Designing a minibinder against Campylobacter cytochrome C553

Our target is cytochrome C553, also called soluble cytochrome f, from Campylobacter. The site we are looking at combines a helical surface with neighbouring loops.

Here is the target sequence: MKIYHIATAVLALNFSLLAADGAAIYKKCAACHGEKADVKYANKVPALTSISKEDRIKALQGYKDGSNNNFGMGKVMQLHAKNLSDEDMATVSEYIDSLK

And here is our starting binder, with 92 residues: PHIHLSEKEIDRIVEDYARKVEERFQKRIAEEKPTSLEELRNLLHEVAADVMEEMIDDLEKYVSDDQLKKILDKLIAEQAKMEPQLPEILNQ

Backbone model:
């Protein structure tokens, strides 16, 4: 009970960490790609850690603009990428590199 | 030209997702007879991704991207609920 109230207050105090935090951006990706970005999802999407930092950014940019539909999940990935800035894409790709 | 889905309508979509995934997953298990947790997890992910793809592609014709993102988040959460059940399924 009290722990949840304290955690809520702490989260509010740390609001500035949401802007470019690579771990926060990656949190939604982990369900499919794994906590360590090492999951070969659906036996066809390569582990994100096996892709170069630059190629991950290019893939995200392609999902955002609709040009990338590799493995048939382009709209699903577009919904995730739609609100990511180029800075966010670089930040999350750097975070994924740190998980290797 | 987008319609607005109520929370009840979104709940039904998530329920339909779960039902389709379960039905196809059971069929694929019977056909492929996976023998390891890794094989079973990969099969679940493949089935879940296929159903998710179909539903999102269909809904995007009528539903705003904001609501699609909300639905997608709920579908991913629904898939995550199935992951802990896999060891029991493997033991048949």

On the target, helices supply K28, A31, the stretch from M73 to V76, L79, H80 and K82, while loops supply V39 through N43 and G72. The binder faces them with its second and third helices. All the structures and binding effects we discuss are computed from models, not measured. In each round we mutate the current lead, the best design so far, and compare the variant with it.

We begin with K69Y, in the binder's third helix. The lysine rests against the target's L79 and H80, close to the positive charge of target K28. Versus the starting design, this variant is probably the stronger binder, and it becomes the lead. The tyrosine lies against target L79 and hydrogen bonds to its backbone and to target N83. Elsewhere, binder E53 gains hydrogen bonds to the backbone of target G74 and K75, while binder D65 loses its salt bridge to K75. Relief of charge repulsion is a plausible reason for the gain.

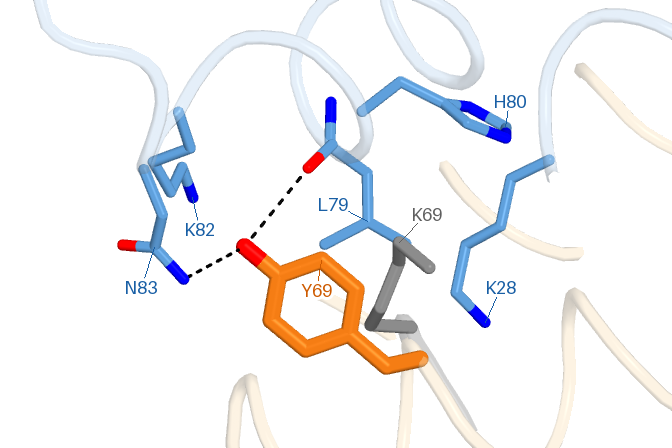
K69Y near target K28, L79, H80, K82 and N83, with the old side chain in gray, the new one in orange and target residues in blue. Each close-up shows one of several predicted models, with close polar atoms joined by dashes; the text follows the consensus of the predictions, so the two can differ.

Next comes P1G+H45Q+D57S. The proline has no stable contact with the target. In the second helix, H45 leans on target Y41 and A42, and D57 forms a salt bridge with target K75. Together these mutations improve the predicted affinity, and we keep all three. G1 still has no lasting contact, and S57 only grazes K75. Q45 preserves the histidine's contacts and adds a hydrogen bond to the backbone of target A42. That bond could help, but we cannot separate the three contributions.

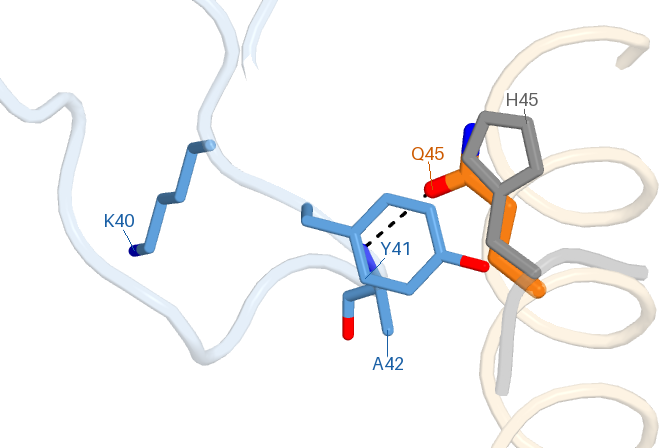
H45Q beside target K40, Y41 and A42.

Now consider D50A+D65S. Binder D50 just brushes target K44, and D65 makes a salt bridge with target K82. The computed affinity is similar to that of the current lead, which stays. A50 has no steady partner, while S65 hydrogen bonds to K82. Neither negative charge seems essential, perhaps because exposed salt bridges compete with water and often contribute little.

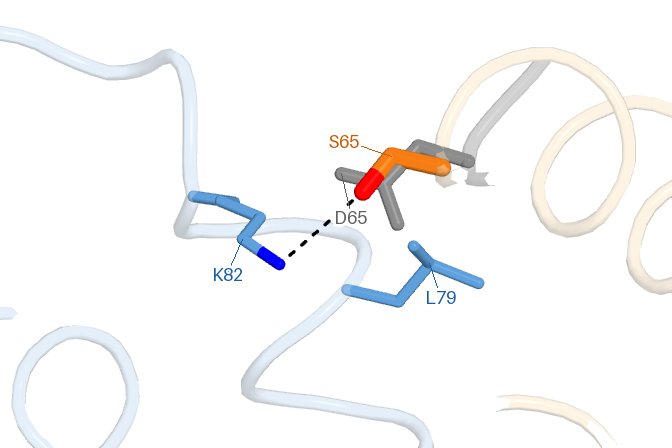
D65S with target L79 and K82.

The next round is E53P, in the second helix. This glutamate lies along target G72, M73 and K75 and hydrogen bonds to the backbone of G74, K75 and V76. The variant is predicted to be a far worse binder than the current lead. Proline touches target M73 and V76 but makes none of those hydrogen bonds, and binder A49 and I56 lose contacts too. Backbone NH groups at the start of a helix are good partners for a carboxylate, which may be what the target offers here. Proline cannot fill that role and may also distort the binder's helix.

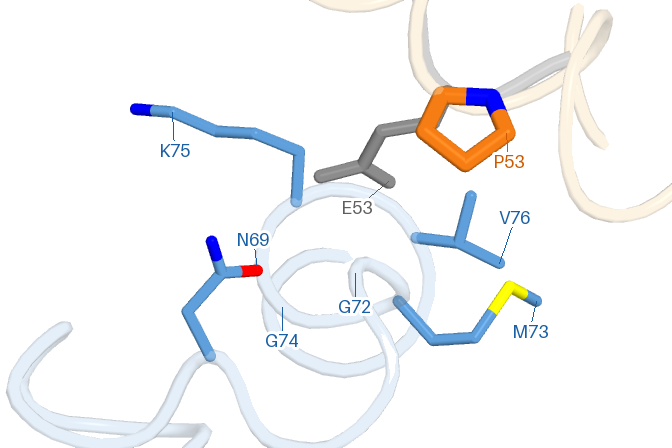
E53P with target N69 and G72 through V76.

With E53Y, we swap the same backbone-bonding glutamate for an aromatic residue. The modelled grip on the target is greatly loosened. The variant finds no reliable binding position, so we have no new contacts to read. Presumably a bulky, neutral ring cannot stand in for the carboxylate.

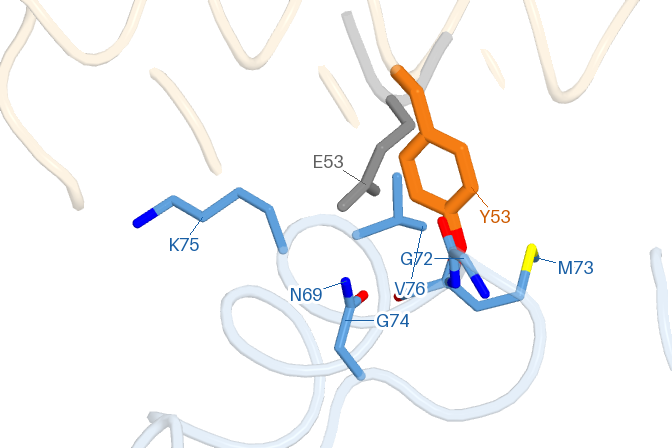
E53Y with target N69 and G72 through V76.

E53D shortens that glutamate by one carbon and keeps its charge. Versus the current lead, this variant is probably the weaker binder, though the drop is smaller than with proline or tyrosine. Aspartate touches target M73, K75 and V76 and still bonds to the backbone of the latter two, but it misses G72 and the bond to G74. Reach appears to matter as well as charge, and we stay with glutamate.

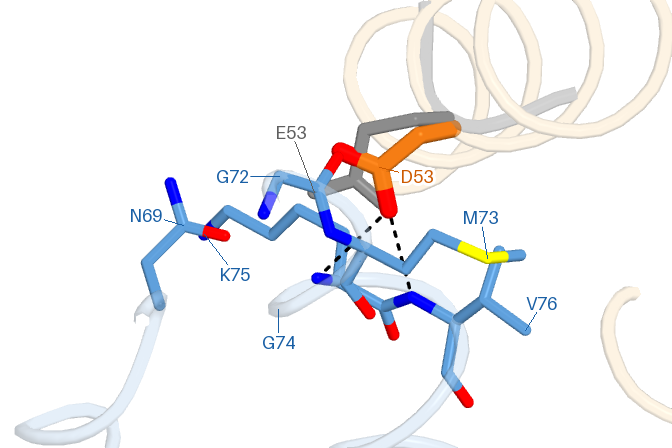
E53D with target N69 and G72 through V76.

We turn to Q79F in the third helix, where the binder's glutamine hydrogen bonds to target Y41. With this mutation, predicted affinity is conserved, and the lead is unchanged. The phenylalanine sits against Y41, and the backbone of binder Q45 gains a hydrogen bond to that tyrosine. One kind of contact may simply be compensating for another.

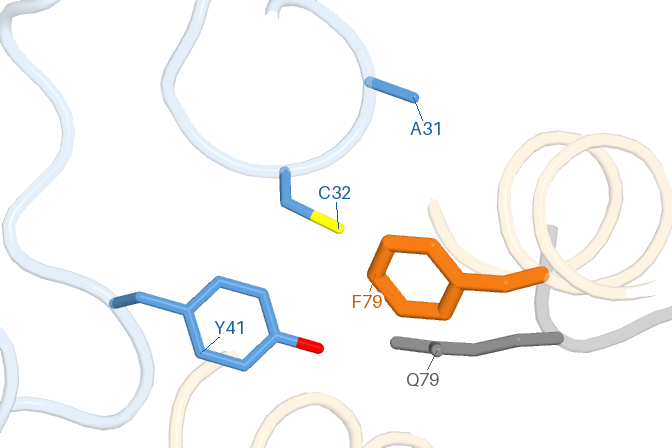
Q79F near target A31, C32 and Y41.

Then we have A49K+I76Q. Binder A49, in the second helix, touches target M73, and I76, in the third, makes glancing contact with target A31. The computed affinity is lower than the current lead's. Yet K49 reaches target Y41 and M73 and hydrogen bonds to the backbone of F71, while Q76 skims target A31, C32 and H80. Binder Y69 loses its bond to target N83. Crowding, or the cost of taking polar groups out of water, might outweigh the added contacts, though we cannot tell which mutation is responsible.

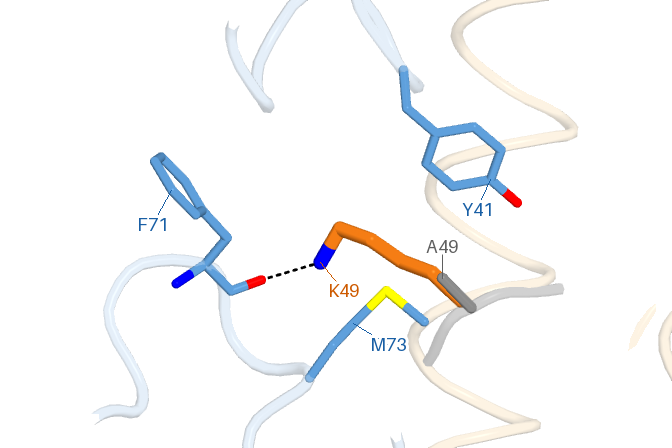
A49K with target Y41, F71 and M73.

In E60F+Y69N, we replace a second-helix glutamate that forms a salt bridge with target K75, and the tyrosine that bonds to target L79 and N83. This variant is expected to bind about as well as the current lead, and it is not carried forward. F60 spreads across target K75, Q78, L79 and K82, while N69 touches L79 without the tyrosine's hydrogen bonds. Broader packing may offset the lost polar interactions, or those interactions may be worth little.

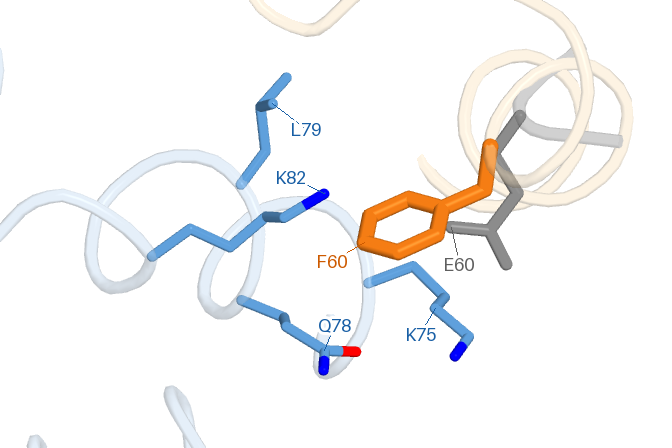
E60F with target K75, Q78, L79 and K82.

Next is N42Q+E60R. Binder N42, in the second helix, rests on target A42 and N43, and E60 pairs with target K75. The predicted grip is loosened. Q42 does hydrogen bond to the backbone of target K40, A42 and N43, R60 bonds to target Q78, and binder D50 gains a salt bridge to target K44. But the E60 salt bridge goes, as do the bonds from binder Y69 to target N83 and binder Q79 to target Y41. A positive charge near K75 may be costly, although this pair does not isolate it.

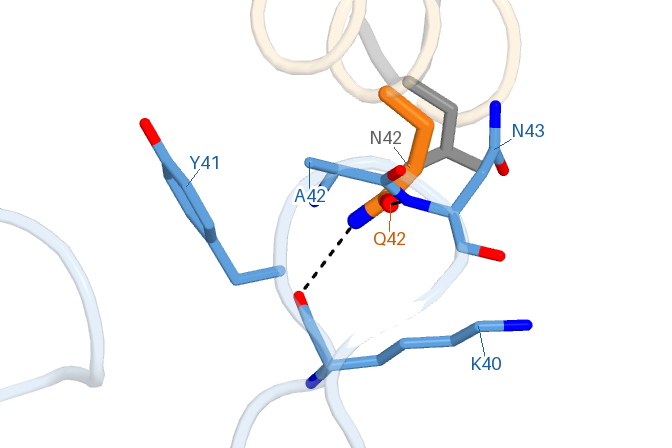
N42Q with target K40, Y41, A42 and N43.

V21I takes us to the first helix, where the valine has no stable contact with the target. Versus the current lead, this variant is probably the stronger binder, so we adopt it. The isoleucine makes no steady contact either. Elsewhere, binder E53, S57 and D65 settle against target V76, K75 and L79, respectively, while binder M52 and E60 lose some packing and Y69 loses its bond to target N83. The contacts offer no clear explanation, though a change in the binder's internal packing is possible.

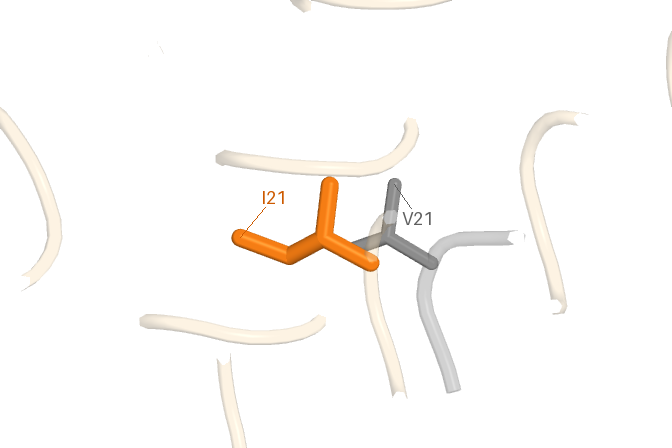
V21I in the binder, with no target residue close enough to be drawn.

Now take E53D+E60T+L72M. Binder E53 bonds to the target backbone from G74 to V76, E60 pairs with target K75, and L72, in the third helix, nestles against target V76, L79 and H80. This combination severely compromises predicted affinity. D53 now forms a salt bridge with K75 and makes no backbone bonds, T60 has no steady contact, and M72 keeps the leucine's neighbours. Since E53D alone was unfavourable in an earlier lead, it likely contributes, but the others may add to the loss.

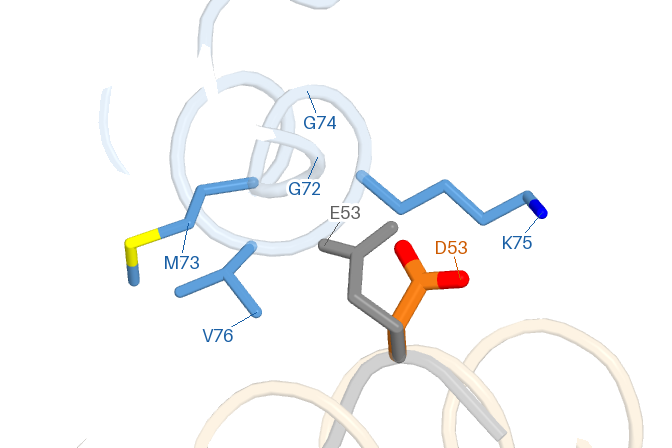
E53D with target G72 through V76.

The following round is D58E+Y69K+Q79H. Binder D58 has no lasting target contact, Y69 now lies against target L79 and H80, and Q79 hydrogen bonds to target Y41. Computed affinity is lower than for the current lead. E58 also lacks a partner, H79 only brushes Y41, and K69 keeps the tyrosine's neighbours while bringing a positive charge back near target K28. Renewed repulsion would fit what we saw with K69Y, though the lost bond to Y41 may also count.

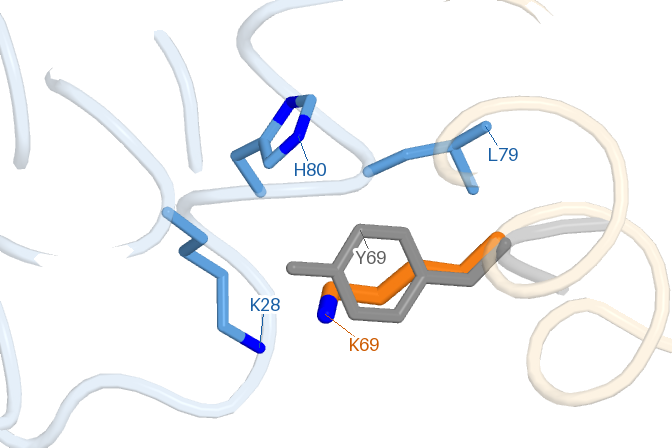
Y69K with target K28, L79 and H80.

A48N changes a second-helix alanine that only grazes target Y41. The variant is predicted to be as good a binder as the current lead, which we retain. Asparagine is just as lightly engaged, while binder N42 loses contact with target A42 and binder Q79 loses its bond to Y41. Those interactions seem to be dispensable here.

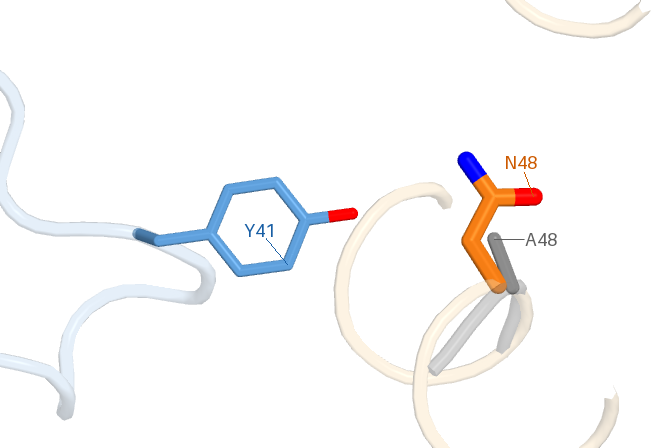
A48N beside target Y41.

Next we try A49G+L68I. Binder A49 touches target M73, and L68, in the third helix, touches target L79. The modelled grip is tightened, and this becomes the lead. G49 makes only faint contact with target Y41 and M73, I68 stays against L79, and the backbone of binder Q45 gains a hydrogen bond to Y41. Removing a methyl group may let the helix settle closer, which would fit the poorer result with lysine at 49. But neither change at 49 was tested alone, and the isoleucine could be contributing.

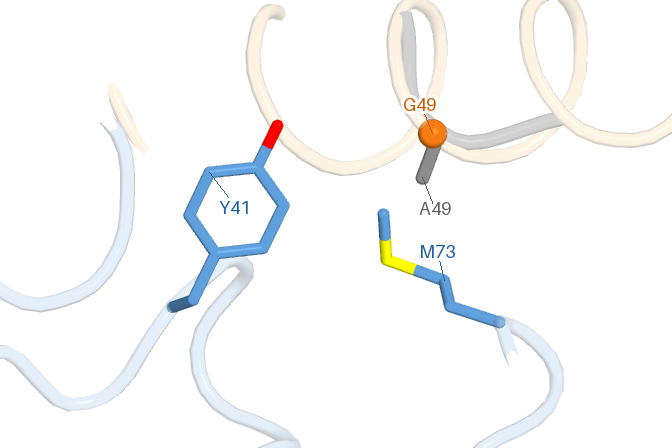
A49G with target Y41 and M73.

In E46R+E53M, both mutations fall in the second helix. Binder E46 skims target A42, while E53 lies along target G72, M73, K75 and V76 and bonds to the backbone there. Versus the current lead, this variant is probably a much weaker binder. The model cannot place it on the target with confidence. Methionine has length but no carboxylate, so its loss is the likely cause given the other changes at 53, although the arginine may share the blame.

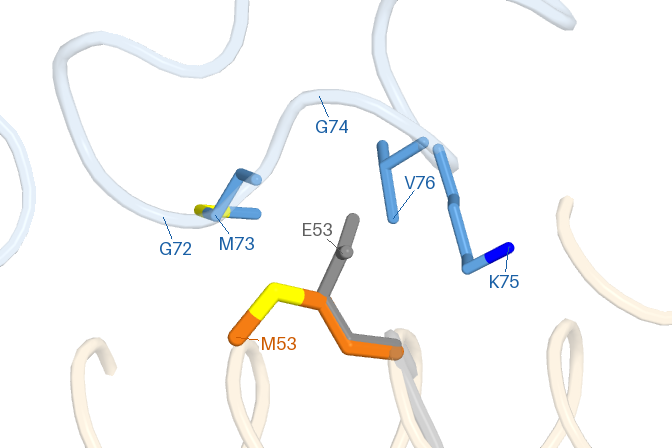
E53M with target G72 through V76, with the variant laid onto the earlier design's pose.

With A48V, we return to the binder alanine at the edge of target Y41. This mutation compromises predicted affinity, and we leave it out. Valine still only grazes Y41, and binder Y69 gains contact with target L79, so the contacts do not explain the loss. Since asparagine was tolerated, size alone is an unlikely cause, and valine's branching close to the backbone may fit poorly in this helix.

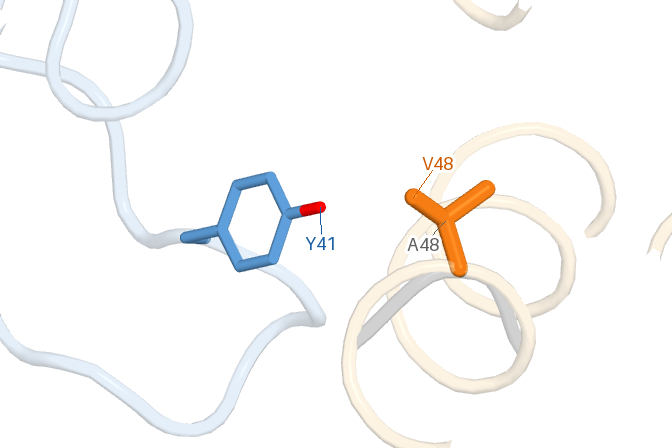
A48V beside target Y41.

The best design overall therefore carries P1G+V21I+H45Q+A49G+D57S+L68I+K69Y. It has a confidently modelled interface and is predicted to bind far better than our starting point.

Here is its sequence: GHIHLSEKEIDRIVEDYARKIEERFQKRIAEEKPTSLEELRNLLQEVAGDVMEEMISDLEKYVSDDQIYKILDKLIAEQAKMEPQLPEILNQ

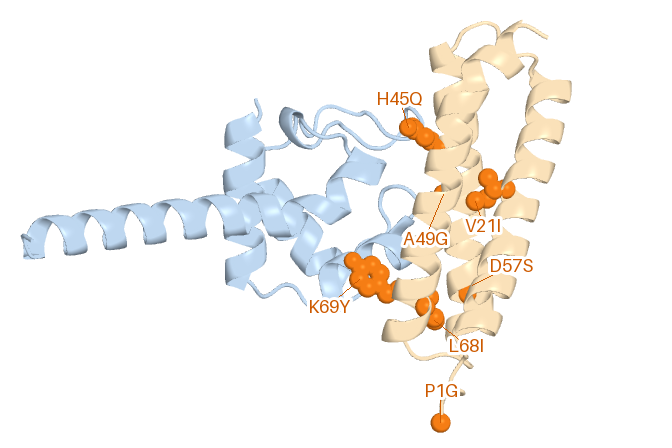
The final complex, with the target in pale blue, the binder in pale orange and the side chains that differ from the start as orange spheres.

So what does this target want? Above all, the predictions favor glutamate at binder position 53, with a carboxylate that reaches the backbone of target G74, K75 and V76. Around it, the model places hydrophobic binder residues I56, I68 and L72 against the patch formed by target V76 and L79. At binder 69, the predictions favor a neutral residue, here tyrosine against target H80, while binder D73 pairs with target K28.

At the target's Y41 and A42 loop, the favored design uses glutamine at binder 45 for hydrogen bonding, supported by N42 and by Q79, where phenylalanine also serves. It has glycine at 49, a preference we have seen only in combination. Binder E60 pairs with target K75, but that position and 65 appear adaptable, and isoleucine at 21 is favored without steadily touching the target.

The predictions argue against replacing or shortening binder E53, against lysine at 69 and against valine at 48. With less certainty, they also argue against lysine at 49 and arginine at 60, even when those side chains bring new contacts.